A binder for this site has to solve two chemical problems at once. The target, a Complex 1 LYR protein domain-containing protein from Paramecium, presents helices on which aromatic and aliphatic side chains lie among many lysines and arginines. A partner must cover the greasy surfaces while accommodating the positive charges beside them.

Target sequence: MDKSVLKLYKSILRAGNQFKDYNFREYVIRRAKQDFRELKINPDLKTQVIDKYTKELEIVRRQTIVQNLYFQSNNNNIPEQKQCTV

The starting design is a helical minibinder of 63 residues: SDEFESPEAEMERLFDEQDRLEREGNGKSAAEIRALDKIPDKAWEIMKKNPDIPFIIILKMVQ

Modelled complex:
């Protein structure tokens, strides 16, 4: 197992753990663990796993942005009428 | 001696730590957790085709 595989796995864990929704976070991390554990057993999977998780890393990072925008646009925070002056 | 950990050893430690967190956090067996993943699997596939919809919204749609 080489450093690039470890680096990718750690990046997936870091990105998944930044997501606040428990279901998404746990799902991403659990899938990654299973796939990288399988790669350790069968090195022939290396190209497939790296290709998959390079794409999934981008998806996870995108969802963090999307989720943050969703909560902001849903006005679950203070709207303009509750905005205090300074 | 070095405190350096090989990439393989570090990866095994990370696997073991995640196994422990899952066991302690869920209280469910691995088989029970995998059965629950059917719903997130469907939501994940929809999310990949609709990347601007938050996963939590898609998850509620498929339940």
């Amino acid at each position: 197992m080489d450093k690039s595989v470890l680096k990718l796995y750690k990046s997936i864990l870091r990105a998944g753990n930044q997501f606040k929704d428990y279901n998404f976070r746990e799902y991403v991390i659990r899938r990654a663990k299973q796939d990288f554990r399988e790669l350790k057993i069968n090195p022939d999977l290396k190209t497939q796993v790296i290709d998959k998780y390079t794409k999934e890393l981008e998806i996870v990072r995108r969802q963090t942005i999307v989720q943050n925008l969703y909560f902001q646009s849903n006005n679950n925070n203070i709207p303009e009428q509750k905005q205090c002056t300074v | 001696s070095d405190e350096f950990e090989s990439p393989e050893a570090e990866m095994e430690r990370l696997f073991d730590e995640q196994d422990r967190l899952e066991r302690e956090g869920n209280g469910k067996s691995a088989a029970e957790i995998r059965a629950l993943d059917k719903i997130p699997d469907k939501a994940w596939e929809i999310m990949k085709k609709n990347p601007d919809i938050p996963f939590i919204i898609i998850l509620k749609m498929v339940q």

Every structure and binding outcome here comes from a computational prediction, and none has been measured. Each mutant changes one binder residue in the template, meaning the best design so far, which at first is the starting design.

Q: Would the E8D mutant bind the target less well than the template?

A: No, it is predicted to bind about as well. In binder helix 1, E8 forms a salt bridge with target K40. The shorter aspartate instead rests against target M1 and hydrogen bonds to its backbone, apparently an even trade.

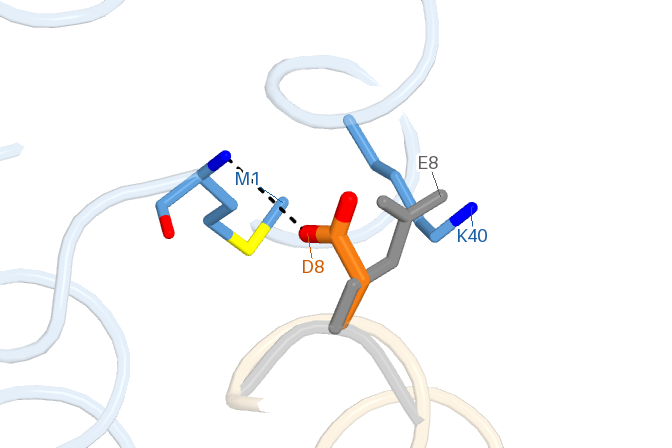
E8D beside target M1 and K40, with the old side chain gray, the new one orange and target residues blue. Throughout, dashed lines are the polar contacts of just the one model drawn; a bond that most other predictions lack is treated as absent in the text.

Q: Assuming the E8L mutant were built, would it beat the template at binding the target?

A: Probably not; they are predicted to be even. Leucine cannot form the salt bridge, but it lies against target M1 and K40. Binder position 8 does not seem to need a charge.

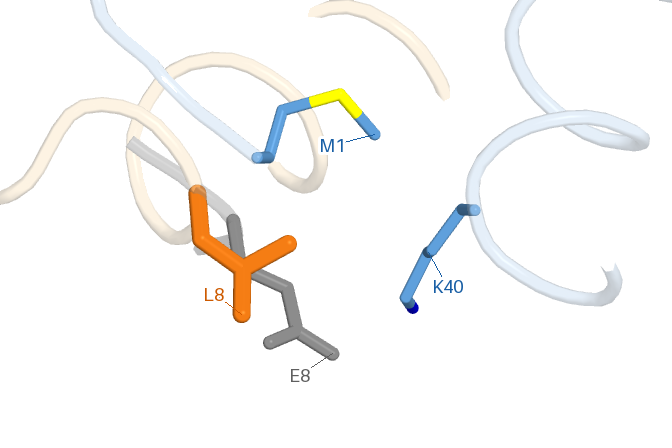
E8L with target M1 and K40.

Q: Will D37G let the binder engage the target more strongly?

A: No, about as strongly, according to the prediction. Binder helix 2 loses its salt bridge to target R30, and the glycine only grazes target Y27. Binder E22 takes up the pairing with that arginine and binder E8 meets target M1, which may compensate.

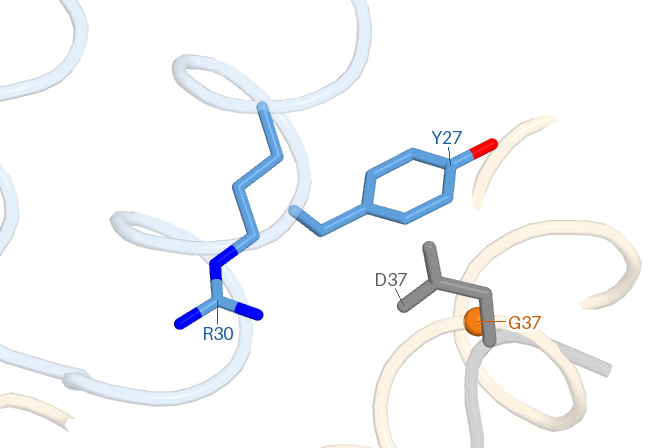
D37G with target Y27 and R30.

Q: Please excuse the basic question, but what does N26F do to affinity for the target?

A: It leaves the predicted affinity alone. Binder N26, in a loop, hardly reaches target Y22 and E26. Phenylalanine settles against both, and binder I56 gains contact with target Y70, yet the added packing brings no clear benefit.

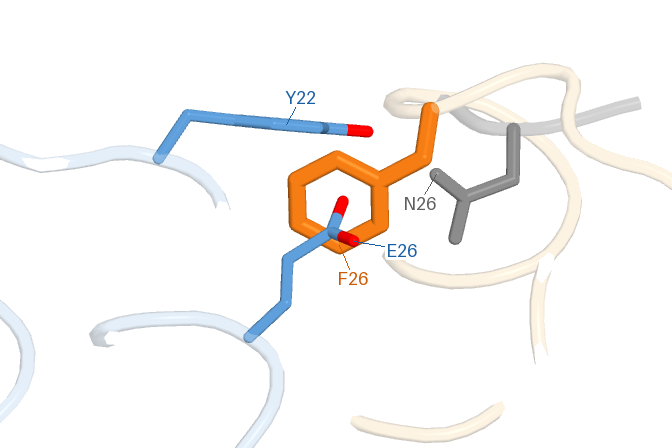
N26F with target Y22 and E26.

Q: Does E10L weaken or strengthen binding to the target?

A: Neither; modelled binding is steady. This helix 1 position keeps its contact with target L6 but gives up a salt bridge to target K10, and binder P7 leaves target L6. New contacts from binder I56 to target Y70 and binder L59 to target D21 may offset the losses.

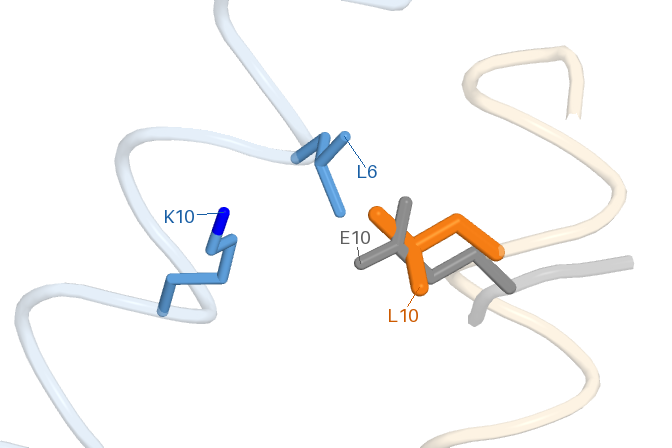
E10L with target L6 and K10.

Q: Would the D19Y mutant bind the target less well than the template?

A: Yes, it is predicted to bind less well. In binder helix 1, D19 forms salt bridges with target K33 and R37, which a bulky, neutral tyrosine cannot reproduce. That loss is a plausible cause, but the mutant cannot be placed reliably on the target, so its contacts are unknown.

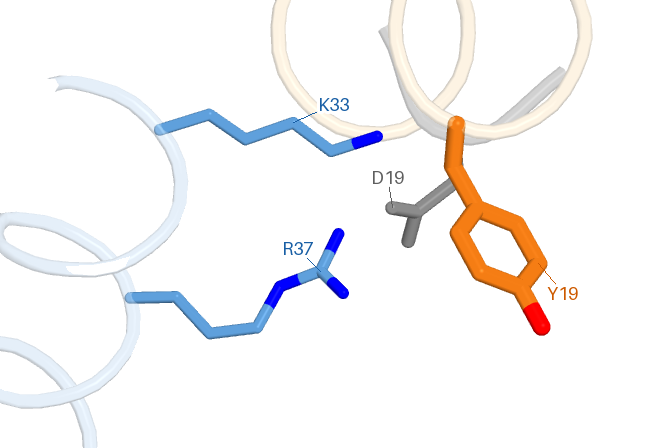
D19Y with target K33 and R37.

Q: If the E22D mutant were made, would it outdo the template?

A: Probably not; their computed binding is level. The shorter acid in helix 1 keeps the salt bridge to target K33, though it no longer leans on target R30 and sits near the like charge of target E26. Binder E8 also gains contact with target M1. The preserved bridge may be enough.

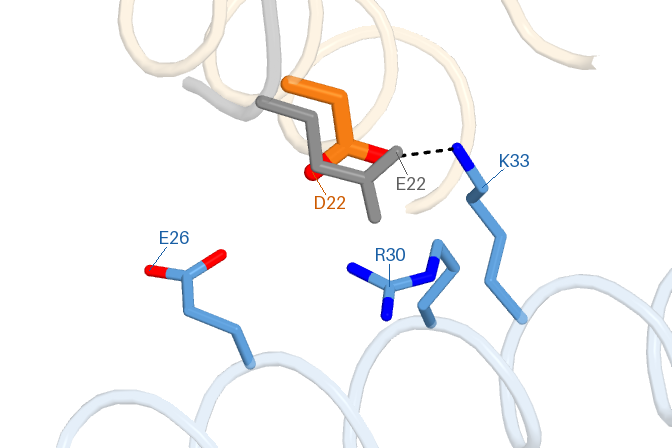
E22D with target E26, R30 and K33.

Q: Will D19E let the binder hold the target more strongly?

A: No, it is expected to hold about as strongly. Glutamate keeps the salt bridge to target R37 and still touches target K33 without bridging to it, while binder E8 picks up target M1. Taken with D19Y, this suggests that an acid suits position 19 and its exact length matters little.

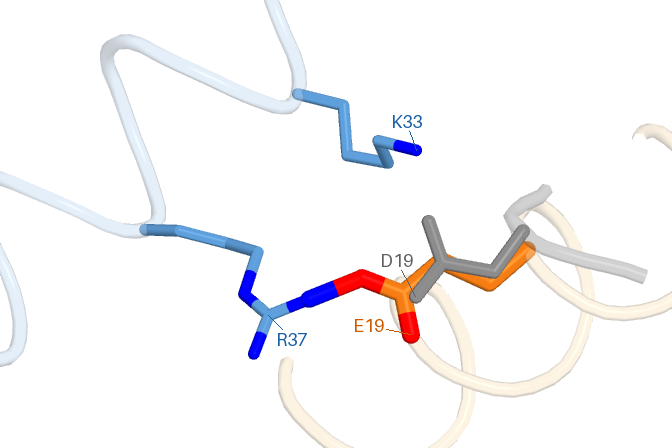
D19E with target K33 and R37.

Q: What does P40H do to affinity for the target?

A: It raises the predicted affinity greatly, and this mutant becomes the template. In binder helix 2, proline contacts only target Y27, whereas histidine spreads across target N23, F24 and Y27. Its flat ring probably suits this aromatic patch, and removing a proline may also relax the helix.

Other contacts shift too. Binder K28 gains a hydrogen bond to target N23 and a salt bridge to target E26, and binder F55 meets target D21. Binder W44 parts from target Y27, and binder P51 loses its backbone hydrogen bond to target Q63.

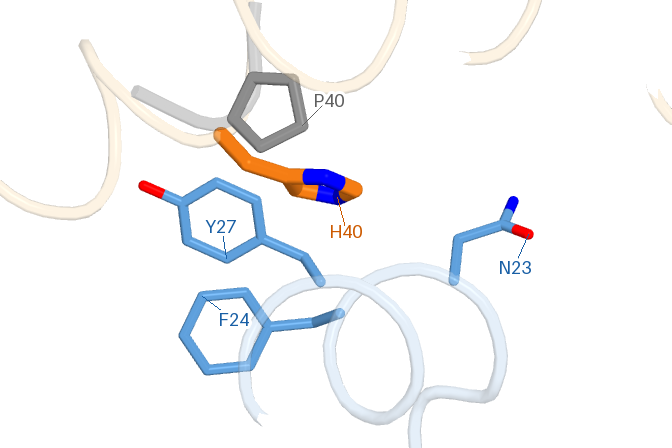
P40H with target N23, F24 and Y27.

Q: Does L21R weaken or strengthen binding?

A: Neither, by prediction. Binder L21, in helix 1, has no consistent partner on the target. Arginine pairs with target E26 but approaches the positive target R25, and binder L36 gains contact with target N23. Binder K28 meanwhile loses its own bridge to target E26, so the new pairing may merely replace an old one.

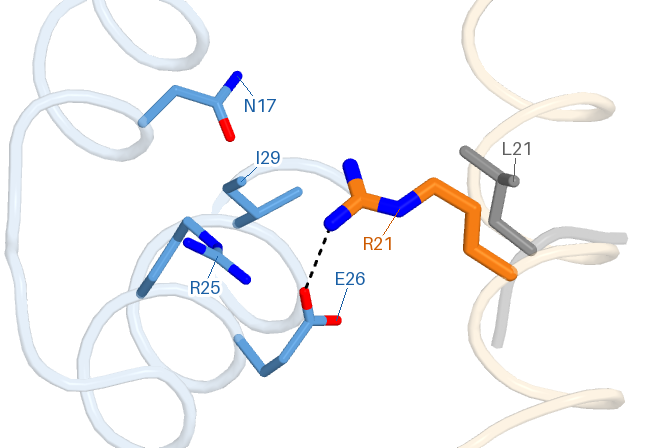
L21R with target N17, R25, E26 and I29.

Q: Would the W44M mutant bind the target less well than the template?

A: No, it is predicted to bind better, and W44M joins P40H in the template. In helix 2, tryptophan lies against target F24, E56, I59 and V60, and methionine keeps all but the last. Farther off, binder E8 trades packing against target K40 for a hydrogen bond to the backbone of target M1, and binder M11 leaves target F36. The contacts alone do not explain the gain, though a slimmer, flexible side chain may let the helix seat more comfortably.

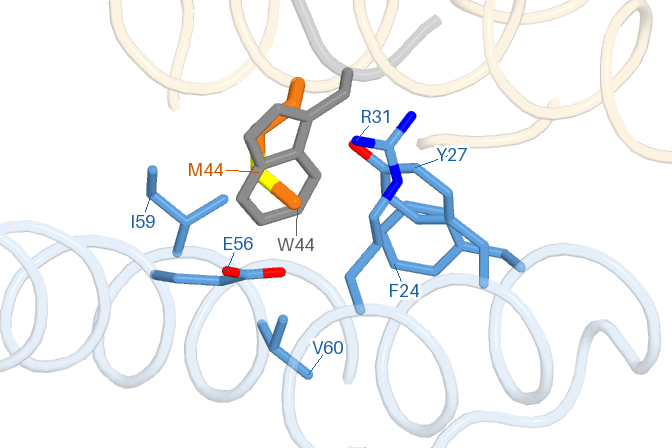
W44M with target F24, Y27, R31, E56, I59 and V60.

Q: Assuming the Q18N mutant were built, would it beat the template?

A: Probably not; its predicted binding falls short. In binder helix 1, Q18 lies along target I29 and K33. Asparagine still meets target I29 and adds a hydrogen bond to target Y9, but no longer reaches the lysine. Glutamine's extra length seems worth more than the new bond.

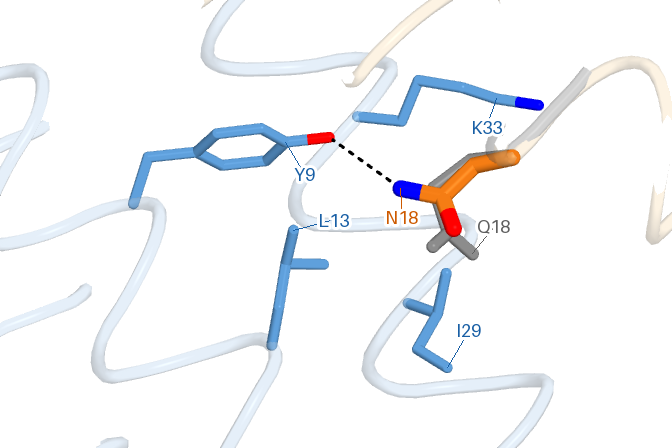
Q18N with target Y9, L13, I29 and K33.

Q: Will I33V let the binder engage the target more strongly?

A: No, about as strongly in the model. Isoleucine in helix 2 only brushes target R30 in this template, while valine rests against it. The two branched, nonpolar side chains appear interchangeable here.

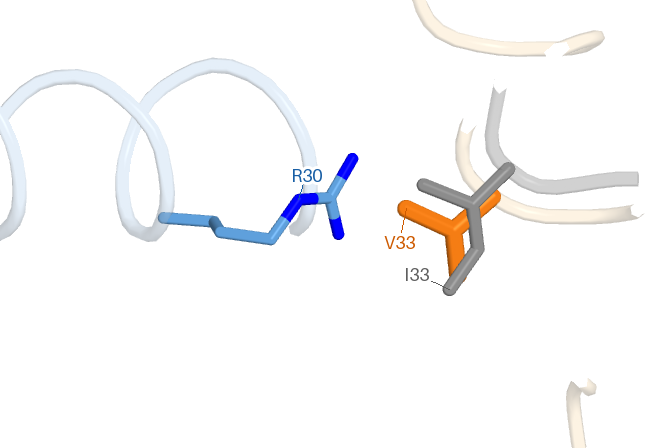
I33V with target R30.

Q: A basic question, perhaps, but what does P54Y do to affinity?

A: It reduces the predicted affinity sharply. Binder P54 sits in the loop before helix 3, tucked against target V66 and Y70. No dependable bound arrangement emerges with tyrosine, so the cause is uncertain. Proline may shape the loop so that the neighbouring backbone can hydrogen bond to target Q63 and Q67, or tyrosine may simply be too large.

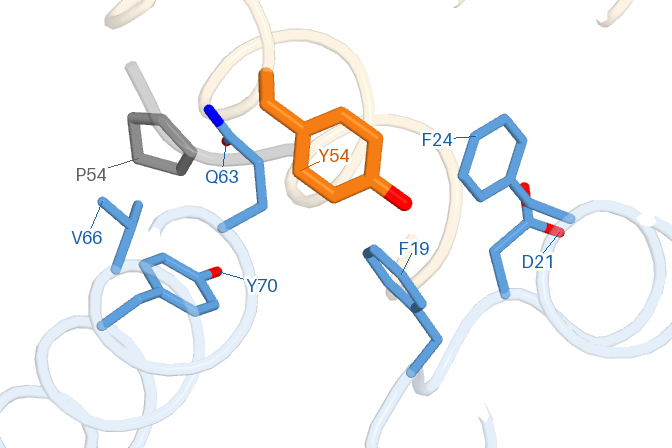
P54Y with target F19, D21, F24, Q63, V66 and Y70.

Q: Does M11N weaken or strengthen binding to the target?

A: It weakens predicted binding severely. From helix 1, binder M11 nestles among target M1, V5, L6 and Y9, while asparagine makes no lasting contact. Binder E8 also loses its hold on target M1, and binder E12 its salt bridge to target K40. A short, polar amide probably cannot anchor this end of the helix on a hydrophobic patch.

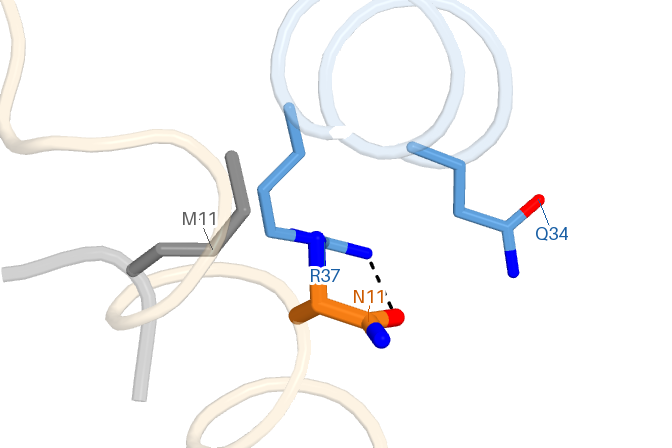
M11N with target Q34 and R37, the template binder superimposed on the mutant's pose.

Q: Would the P7Y mutant bind less well than the template?

A: No, it is expected to bind about as well. Near the start of helix 1, proline touches target K3, whereas tyrosine lies against target D2 and L6. Binder M11 exchanges target V5 for target F36. Packing seems to be redistributed without net gain.

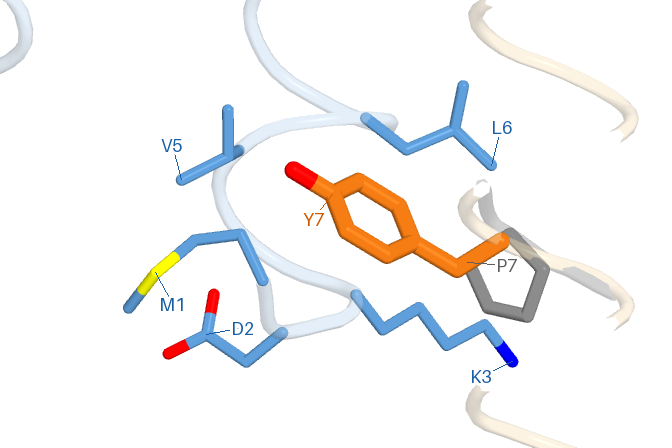
P7Y with target M1, D2, K3, V5 and L6.

Q: If the E10K mutant were built, would it beat the template at binding?

A: Probably not; the prediction has them even. Reversing the charge removes the salt bridge and packing with target K10 but preserves contact with target L6. Binder M11 regains target F36, and binder N26 hydrogen bonds to target E26. As with E10L, the bridge looks dispensable.

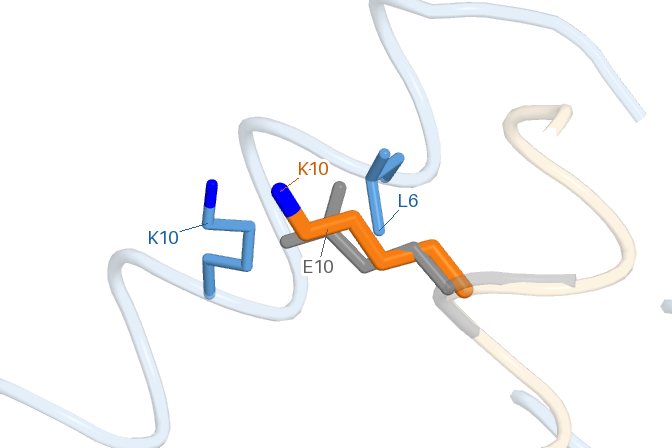
E10K with target L6 and K10.

Q: Will N50S let the binder engage the target more strongly?

A: No, about as strongly, as computed. Binder N50, in a loop, only skims target Q63, and serine has no regular partner, so there is apparently little to lose.

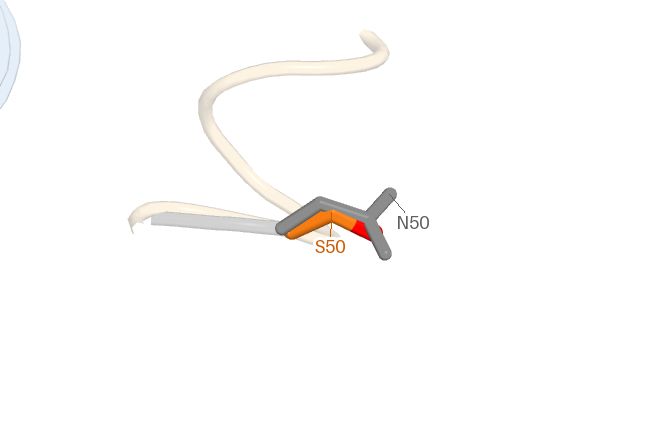
N50S, with no target residue near enough to draw.

The best design overall carries P40H and W44M, and it is predicted to bind far better than the starting design, with a confidently modelled interface.

Final sequence: SDEFESPEAEMERLFDEQDRLEREGNGKSAAEIRALDKIHDKAMEIMKKNPDIPFIIILKMVQ

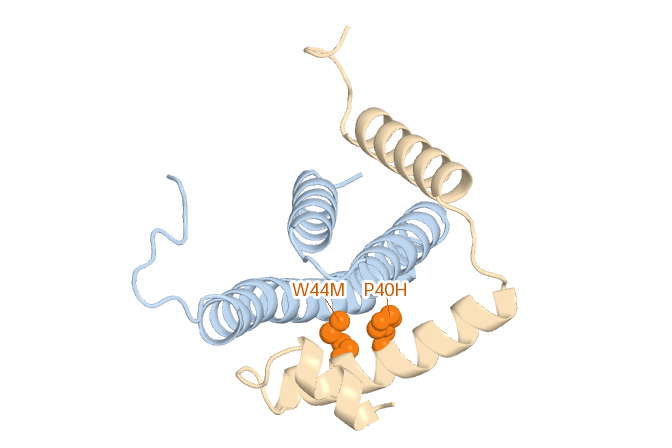
The final complex, with the target pale blue, the binder pale orange and the side chains from P40H and W44M as orange spheres.

The predictions favor a binder that covers the target's nonpolar patches and offers acids to its basic side chains. In helix 1, that means a long hydrophobic residue at position 11 against target M1, V5, L6 and Y9, glutamine's reach at 18, and an acid at 19 facing target K33 and R37. In helix 2, they favor histidine over proline at 40, against target N23, F24 and Y27, and methionine over tryptophan at 44, against target F24 and I59. In the following loop, they favor keeping proline at 54 beside target V66 and Y70. Binder L14, F15, M47, F55 and I56 supply further nonpolar packing, although no mutant tests them.

The changes the predictions disfavor are a short polar residue at binder position 11, a shorter amide at 18, and a bulky aromatic at 19 or 54. Binder positions 7, 8, 10, 21, 22, 26, 33, 37 and 50 tolerate the mutations tried, and an extra contact there does not by itself improve predicted binding.